Interviewer: The target is a bacterial rhodanese domain-containing protein: MSVSEQYAYYQHKLAWEMDAWDLFTARQAGENIVVVDGRNARAFQQEHIPGAINLPHRQLSAGTTRHLATDALYVCYCDGIGCNGSTHTALKLLALGFCVKELTGGLVWWKQEGYATNGDAGQSGQEMQCGCR

The starting nanobody, numbered sequentially along its chain, is: EVQLVESGGGVVQPGGSLRLSCVASRIIVSEYPMAWYRQTPGNQRDWLATIMPSGDTYYADSVKGRFTVSRDNAKNTVYLQMNSLRPEDTALYYCRDLEHMYWGQGTLVTVSS

This is the structural model for those sequences.
């Protein structure tokens, strides 16, 4: 990998991923974002990011995505470190013509940062501090 | 600002062929997933085909086997080769950059006898 290729990789990483703060603030600003939980239905039922839709990545097809808006940004997540399900979800949605990003750190980091979750084991959010920690 | 300009649309008889072109500015088409869509009046845009930076291609069932997406990197252009055209293929055809969420202006294809 050349230095120019490595530079482009980091630019793309910044462009194609967002962290929990980015997602939270973008949704608060009313950006047209659909959060996609690529985990199985049982995991989704237990706990998920509020407002997320569940599209298990093994079930993604033109048929299962026919109803999705084409003008939204689809932000995909999985459990967190060691789970590449969101990468599979993002790749399949791209192949079907959707615009995508991945949520860095998945559900684990979303919770670590104190954001609310829904589901059987859902948690209330904590008061957010201004600025970075 | 990314600009995508589609061309190659026109009137063709059923069974005919057309090749659509999408010329991009301010992006390199080989670096981003590029897709073709079409739209009939009163309907949402329908996805047709995607070409990935790797060169892998994907197609909607309605066009698989009849349409081929490709690109010419030297011309910074994405193509849609449309064969065995049918009246139901009549639509406004759009190119799209999936990284930057840009649409082109569209090129009209009319399939009629």
């Amino acid at each position: 990998m050349s230095v120019s290729e490595q530079y482009a990789y980091y630019q793309h990483k910044l462009a194609w991923e967002m962290d929990a703060w980015d997602l939270f603030t973008a949704r608060q600003a009313g950006e047209n974002i659909v959060v996609v939980d690529g985990r199985n239905a049982r995991a989704f039922q237990q706990e998920h990011i509020p407002g997320a839709i569940n599209l298990p990545h093994r079930q993604l097809s033109a048929g299962t995505t026919r109803h999705l808006a084409t003008d939204a940004l689809y932000v995909c997540y999985c459990d967190g470190i060691g789970c590449n399900g969101s990468t599979h979800t993002a790749l399949k949605l791209l192949a079907l013509g959707f615009c995508v990003k991945e949520l860095t750190g998945g559900l684990v980091w979303w919770k670590q940062e104190g954001y609310a979750t829904n589901g059987d084991a859902g948690q209330s959010g904590q008061e957010m501090q201004c600025g970075c920690r | 600002e990314v600009q995508l300009v589609e061309s190659g649309g026109g009137v063709v008889q059923p069974g005919g062929s057309l090749r659509l072109s999408c010329v991009a500015s301010r992006i390199i088409v080989s670096e981003y997933p590029m897709a073709w869509y079409r739209q009939t009046p009163g309907n949402q845009r329908d996805w047709l085909a995607t070409i990935m930076p790797s060169g892998d291609t994907y197609y909607a069932d309605s066009v698989k086997g009849r349409f081929t997406v490709s690109r010419d990197n030297a011309k910074n252009t994405v193509y849609l080769q449309m064969n065995s055209l049918r009246p139901e293929d009549t639509a406004l055809y759009y190119c799209r950059d999936l990284e930057h969420m840009y649409w082109g202006q569209g090129t009209l294809v009319t399939v009629s006898s």

Every structure and binding effect we discuss is computed, not measured.

I'm worried that E99L, in the binder's CDR3, might wreck binding. Should I be?

Designer: No, it seems to leave predicted binding alone. Glu99 hydrogen-bonds to the target's Trp16 and rests against it. Leucine gives up that bond but touches both Ala15 and Trp16, and the binder's Pro33 also reaches Trp16. The gains may simply offset the loss. The starting design remains our baseline.

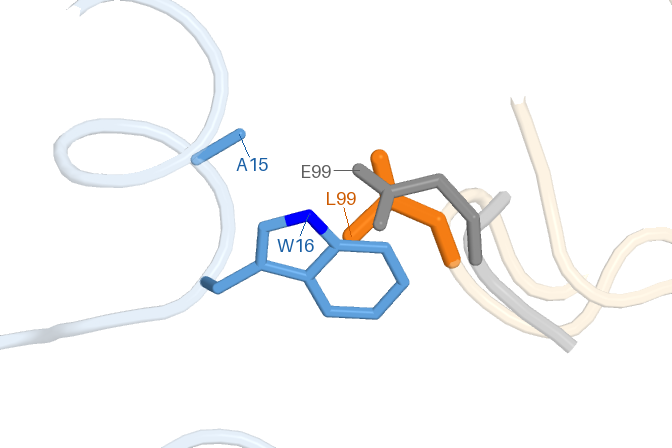
E99L is shown with the old side chain in gray, the new one in orange, and target residues Ala15 and Trp16 in blue. These views use one predicted model apiece and draw its polar contacts as dashes; the discussion ignores those that don't recur across predictions.

Interviewer: Would Y32S, in CDR1, be considered an affinity-maturing swap?

Designer: Yes, it improves predicted affinity and joins the baseline. Tyr32 only grazes the target's His12, and serine makes no lasting contact. Shedding a bulky ring that does little may help, but the contacts don't explain the gain.

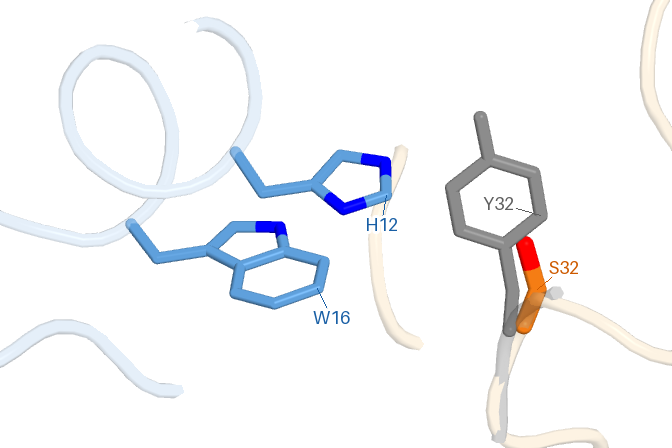
Y32S is shown with target residues His12 and Trp16.

Interviewer: Would the P33L variant, also in CDR1, bind more weakly than the baseline, or more strongly?

Designer: More weakly, the prediction says. Leucine keeps proline's contact with the target's Leu94, and the binder's framework gains contacts with Thr70 and Gly97. However, the binder's Met52 loses Leu94, perhaps because the longer side chain crowds that patch. Proline stays.

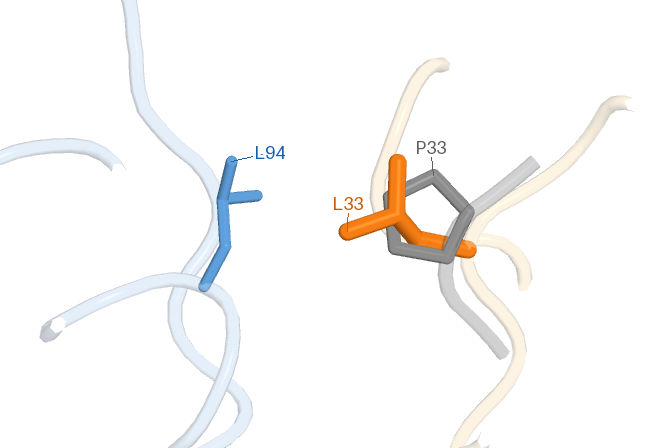
P33L is shown with the target's Leu94.

Interviewer: Should I worry that Y58K, in CDR2, might ruin binding?

Designer: Yes, binding is predicted to worsen sharply. Tyr58 lies against the target's Ala95, and with lysine the binder has no reliable placement. A flexible, charged side chain may be a poor partner for alanine's methyl group.

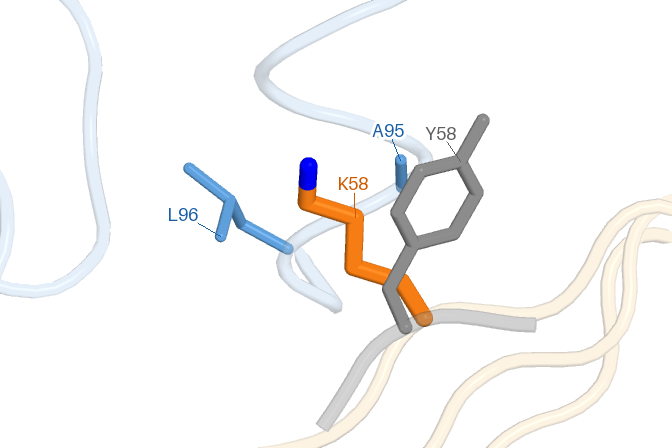
Y58K is shown with target residues Ala95 and Leu96.

Interviewer: Would Y58G mature affinity instead?

Designer: No, it severely erodes predicted affinity, and no convincing complex emerges. Glycine leaves no side chain to meet the target's Ala95, and its flexibility may also loosen this stretch of the binder. The baseline keeps tyrosine.

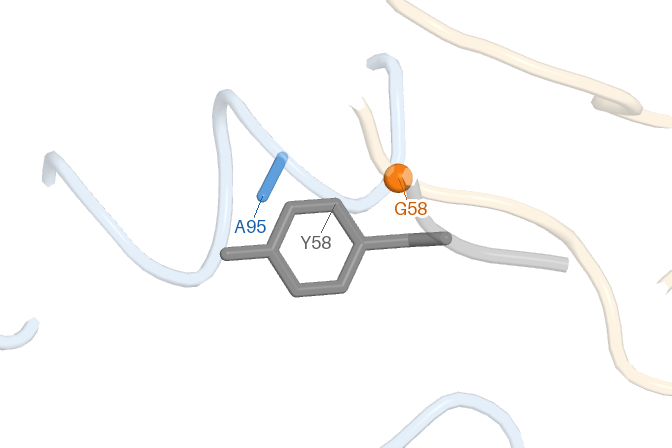
Y58G is shown with the target's Ala95.

Interviewer: Does L98I, in CDR3, make binding weaker or stronger?

Designer: Much weaker, as modelled. Leu98 nestles against the target's Leu94, Gly97 and Cys99. Isoleucine trades Leu94 for the target's Phe98. Meanwhile, the binder's Trp47 loses Gly97, though its Arg96 gains a hydrogen bond there. The two isomers are similarly hydrophobic, so branching closer to the backbone probably spoils the fit.

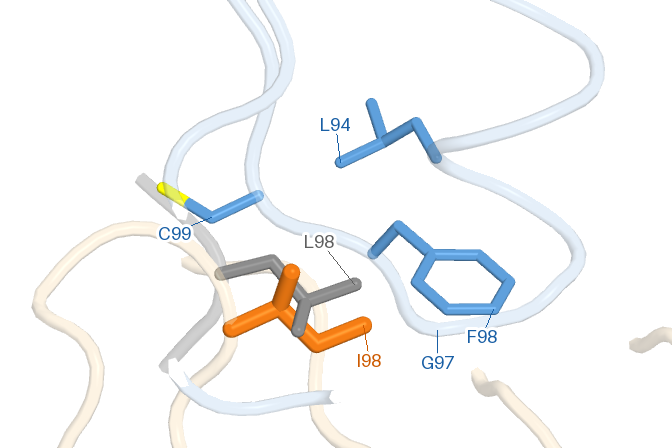
L98I is shown with target residues Leu94, Gly97, Phe98 and Cys99.

Interviewer: I'm concerned that P33V, back in CDR1, could wreck binding. Is that justified?

Designer: No, it is expected to enhance binding, and it is carried forward. Valine only brushes the target's Leu94, where proline sits more closely, and the binder's Glu99 loses its bond to Trp16. In return, the binder's Tyr37 meets Gly97, its Arg45 backbone bonds to Thr70, and its Met101 reaches Asp71. Being smaller than leucine, valine may let the binder settle without crowding.

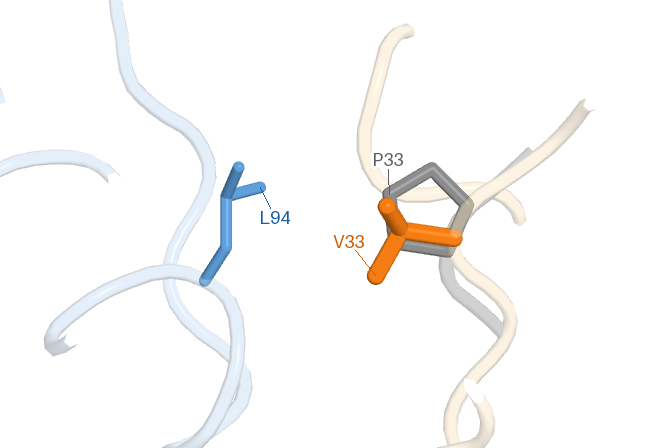
P33V is shown with the target's Leu94.

Interviewer: Does T50V, in CDR2, count as affinity maturation?

Designer: No, computed affinity falls steeply. Thr50 touches the target's Ala95 and hydrogen-bonds to its backbone. Valine has nearly the same shape and keeps the touch, but lacks the hydroxyl for the bond. Contacts elsewhere with the target's Gly97, Leu94 and Asp71 also disappear, suggesting that the hydroxyl helps align the interface.

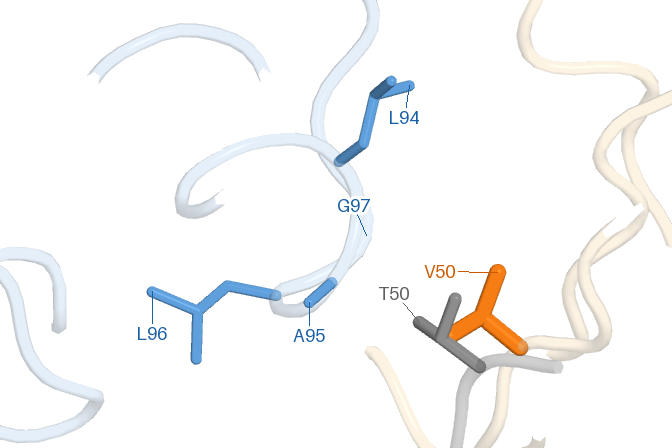
T50V is shown with the target stretch from Leu94 to Gly97.

Interviewer: Would R96D, in CDR3, give a weaker or a stronger binder than the baseline?

Designer: Far weaker, by prediction. Arg96 donates a hydrogen bond to the backbone of Thr70 in a target loop. With aspartate, the binder's position becomes uncertain. That short, negative side chain probably cannot reach the backbone carbonyl, and has no hydrogen to offer it.

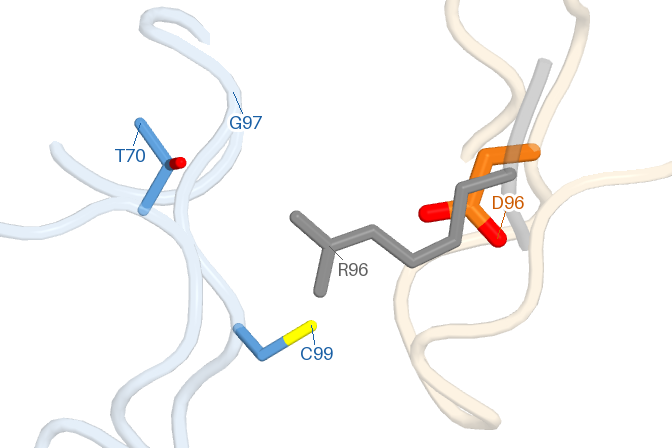
R96D is shown with target residues Thr70, Gly97 and Cys99.

Interviewer: Is there reason to fear that L98Y, in CDR3, damages binding?

Designer: Yes, binding is predicted to suffer badly. Leucine's fit against the target's Leu94, Gly97 and Cys99 gives way to a complex too uncertain to interpret. Tyrosine's broad, rigid ring may not fit the available space.

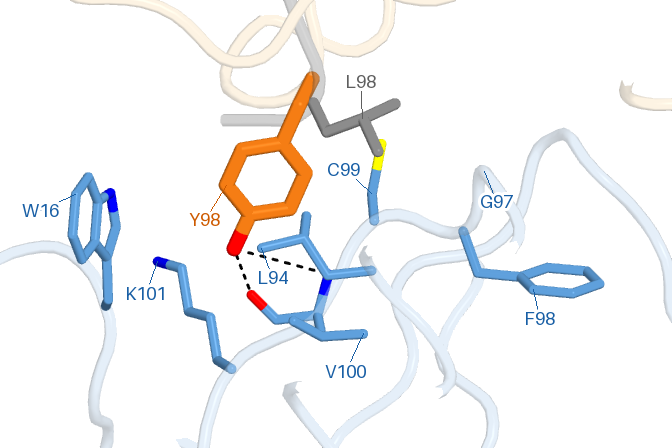
L98Y is shown with target residues including Trp16, Leu94, Gly97 and Cys99.

Interviewer: Would you call T50I, in CDR2, an affinity-maturing swap?

Designer: No, it greatly erodes modelled affinity, and the binder finds no dependable orientation. Like valine, isoleucine cannot reproduce threonine's hydrogen bond to the backbone of the target's Ala95, and its extra bulk may compound the problem. Threonine stays.

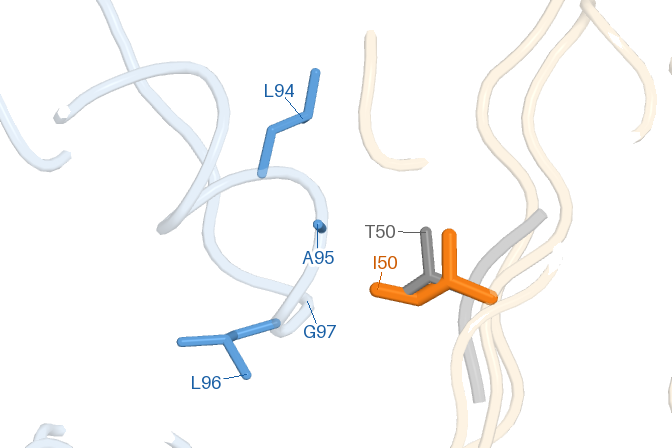
T50I is shown with target residues Leu94, Ala95, Leu96 and Gly97.

Interviewer: On the current baseline, does E99L in CDR3 weaken binding or strengthen it?

Designer: It is predicted to strengthen it, and this variant becomes the baseline. Glu99 now merely leans on the target's Trp16. Leucine contacts both Trp16 and Leu94, and its backbone hydrogen-bonds to Trp16. Elsewhere, the binder gains packing against the target's Phe98 and Lys101 and gives up some around Thr70 to Ala72.

The same swap is neutral in the starting design, where glutamate has a hydrogen bond to lose. That bond is absent after P33V, which may be why a hydrophobic replacement now pays.

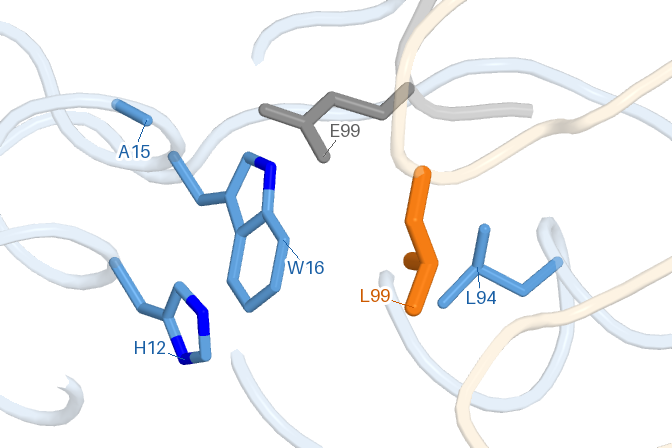
E99L is shown with target residues His12, Ala15, Trp16 and Leu94.

Interviewer: I'm uneasy that L98M, next door, might hurt binding. Should I be?

Designer: Yes, a large loss is predicted. Methionine keeps the target's Gly97, Phe98 and Cys99 but, like isoleucine, misses Leu94. The binder's Arg96 also loses its bond to Gly97 and its Met101 leaves Lys101, though its Tyr37 regains Thr70. Leucine's forked tip seems to span this patch better than an unbranched chain.

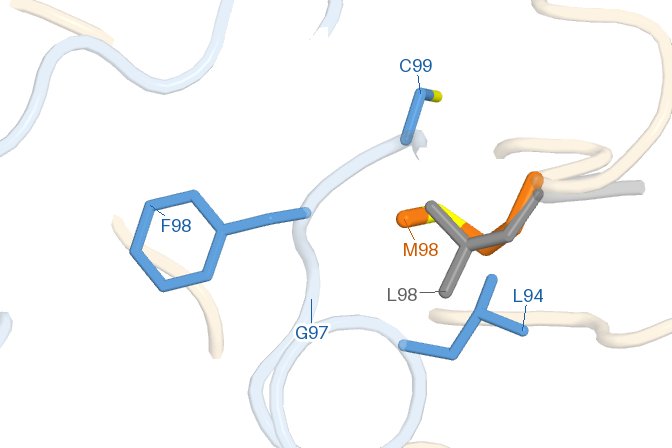
L98M is shown with target residues Leu94, Gly97, Phe98 and Cys99.

Interviewer: Does Y58N, in CDR2, mature affinity?

Designer: No, predicted affinity stays about flat, so tyrosine remains. Asparagine replaces the ring's packing against the target's Ala95 with a hydrogen bond to that residue's backbone. This looks like an even trade, so an aromatic ring is apparently not essential here.

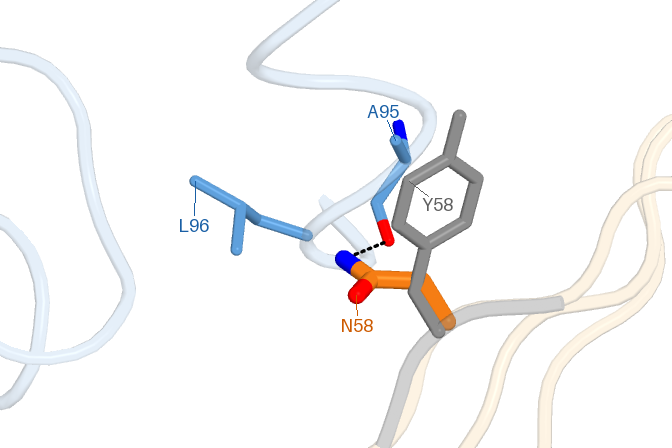
Y58N is shown with target residues Ala95 and Leu96.

Interviewer: Would the R96Y variant, in CDR3, bind less tightly or more tightly?

Designer: Much less tightly, according to the prediction. In this baseline, Arg96 bonds to the target backbone at both Thr70 and Gly97. With tyrosine, no trustworthy bound arrangement appears. A single hydroxyl on a stiff ring probably cannot replace arginine's several hydrogen-bond donors.

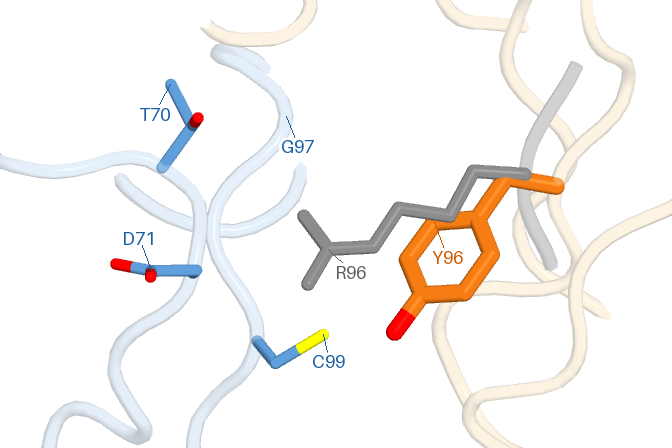
R96Y is shown with target residues Thr70, Asp71, Gly97 and Cys99.

Interviewer: Should I be worried about what L98F, in CDR3, does to binding?

Designer: Yes, binding is expected to worsen greatly. Leucine touches the target's Leu94, Gly97, Phe98 and Cys99, whereas phenylalanine leaves the binding geometry unresolved. Since tyrosine also fares badly, the ring itself is a likelier obstacle than tyrosine's hydroxyl.

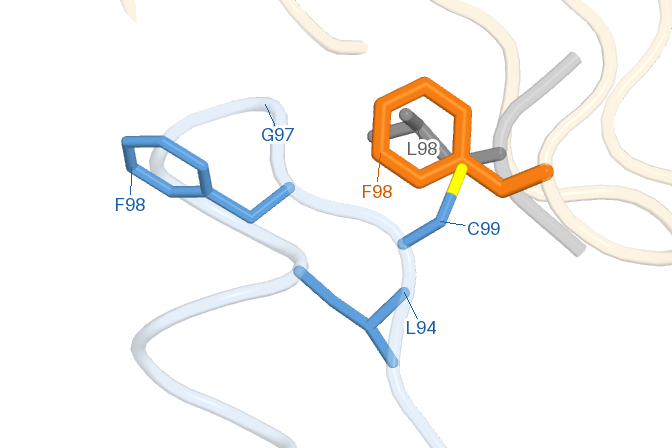
L98F is shown with target residues Leu94, Gly97, Phe98 and Cys99.

Interviewer: Which design comes out best overall?

Designer: The one carrying Y32S, P33V and E99L. It is predicted to bind far better than the start, with a confidently modelled interface. Its sequence is: EVQLVESGGGVVQPGGSLRLSCVASRIIVSESVMAWYRQTPGNQRDWLATIMPSGDTYYADSVKGRFTVSRDNAKNTVYLQMNSLRPEDTALYYCRDLLHMYWGQGTLVTVSS

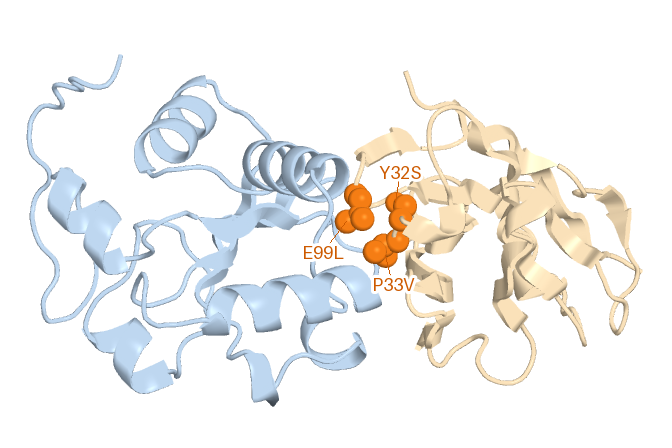
The final complex is shown with the target in pale blue, the binder in pale orange, and the side chains changed by Y32S, P33V and E99L as orange spheres.

Interviewer: What does this target want from a binder?

Designer: The predictions favor hydrogen bonds to its exposed backbone, combined with closely fitted hydrophobic packing. On the binder, that means arginine at 96 to bridge the target's Thr70 and Gly97, and threonine at 50 to offer a hydroxyl to Ala95. Leucine at 98 spans the target's Leu94 and neighboring loop. Leucine at 99 suits Trp16 and Leu94, though it helps only with the CDR1 swaps present.

Binder position 58 seems to need a side chain that engages the target's Ala95, as tyrosine and asparagine do. In CDR1, the predictions favor compact residues, serine at 32 and valine at 33. The framework contributes too, although no swap tests it: Tyr37 and Trp47 meet the target around Gly97, Gln44 bonds to Leu68 and Thr70, and Arg45 forms a salt bridge with Asp71.

The predictions argue against losing the hydroxyl at binder position 50, and against aspartate or tyrosine at 96, lysine or glycine at 58, and leucine at 33. At 98, they disfavor aromatic rings and even isoleucine or methionine, so shape appears to matter there beyond hydrophobicity alone.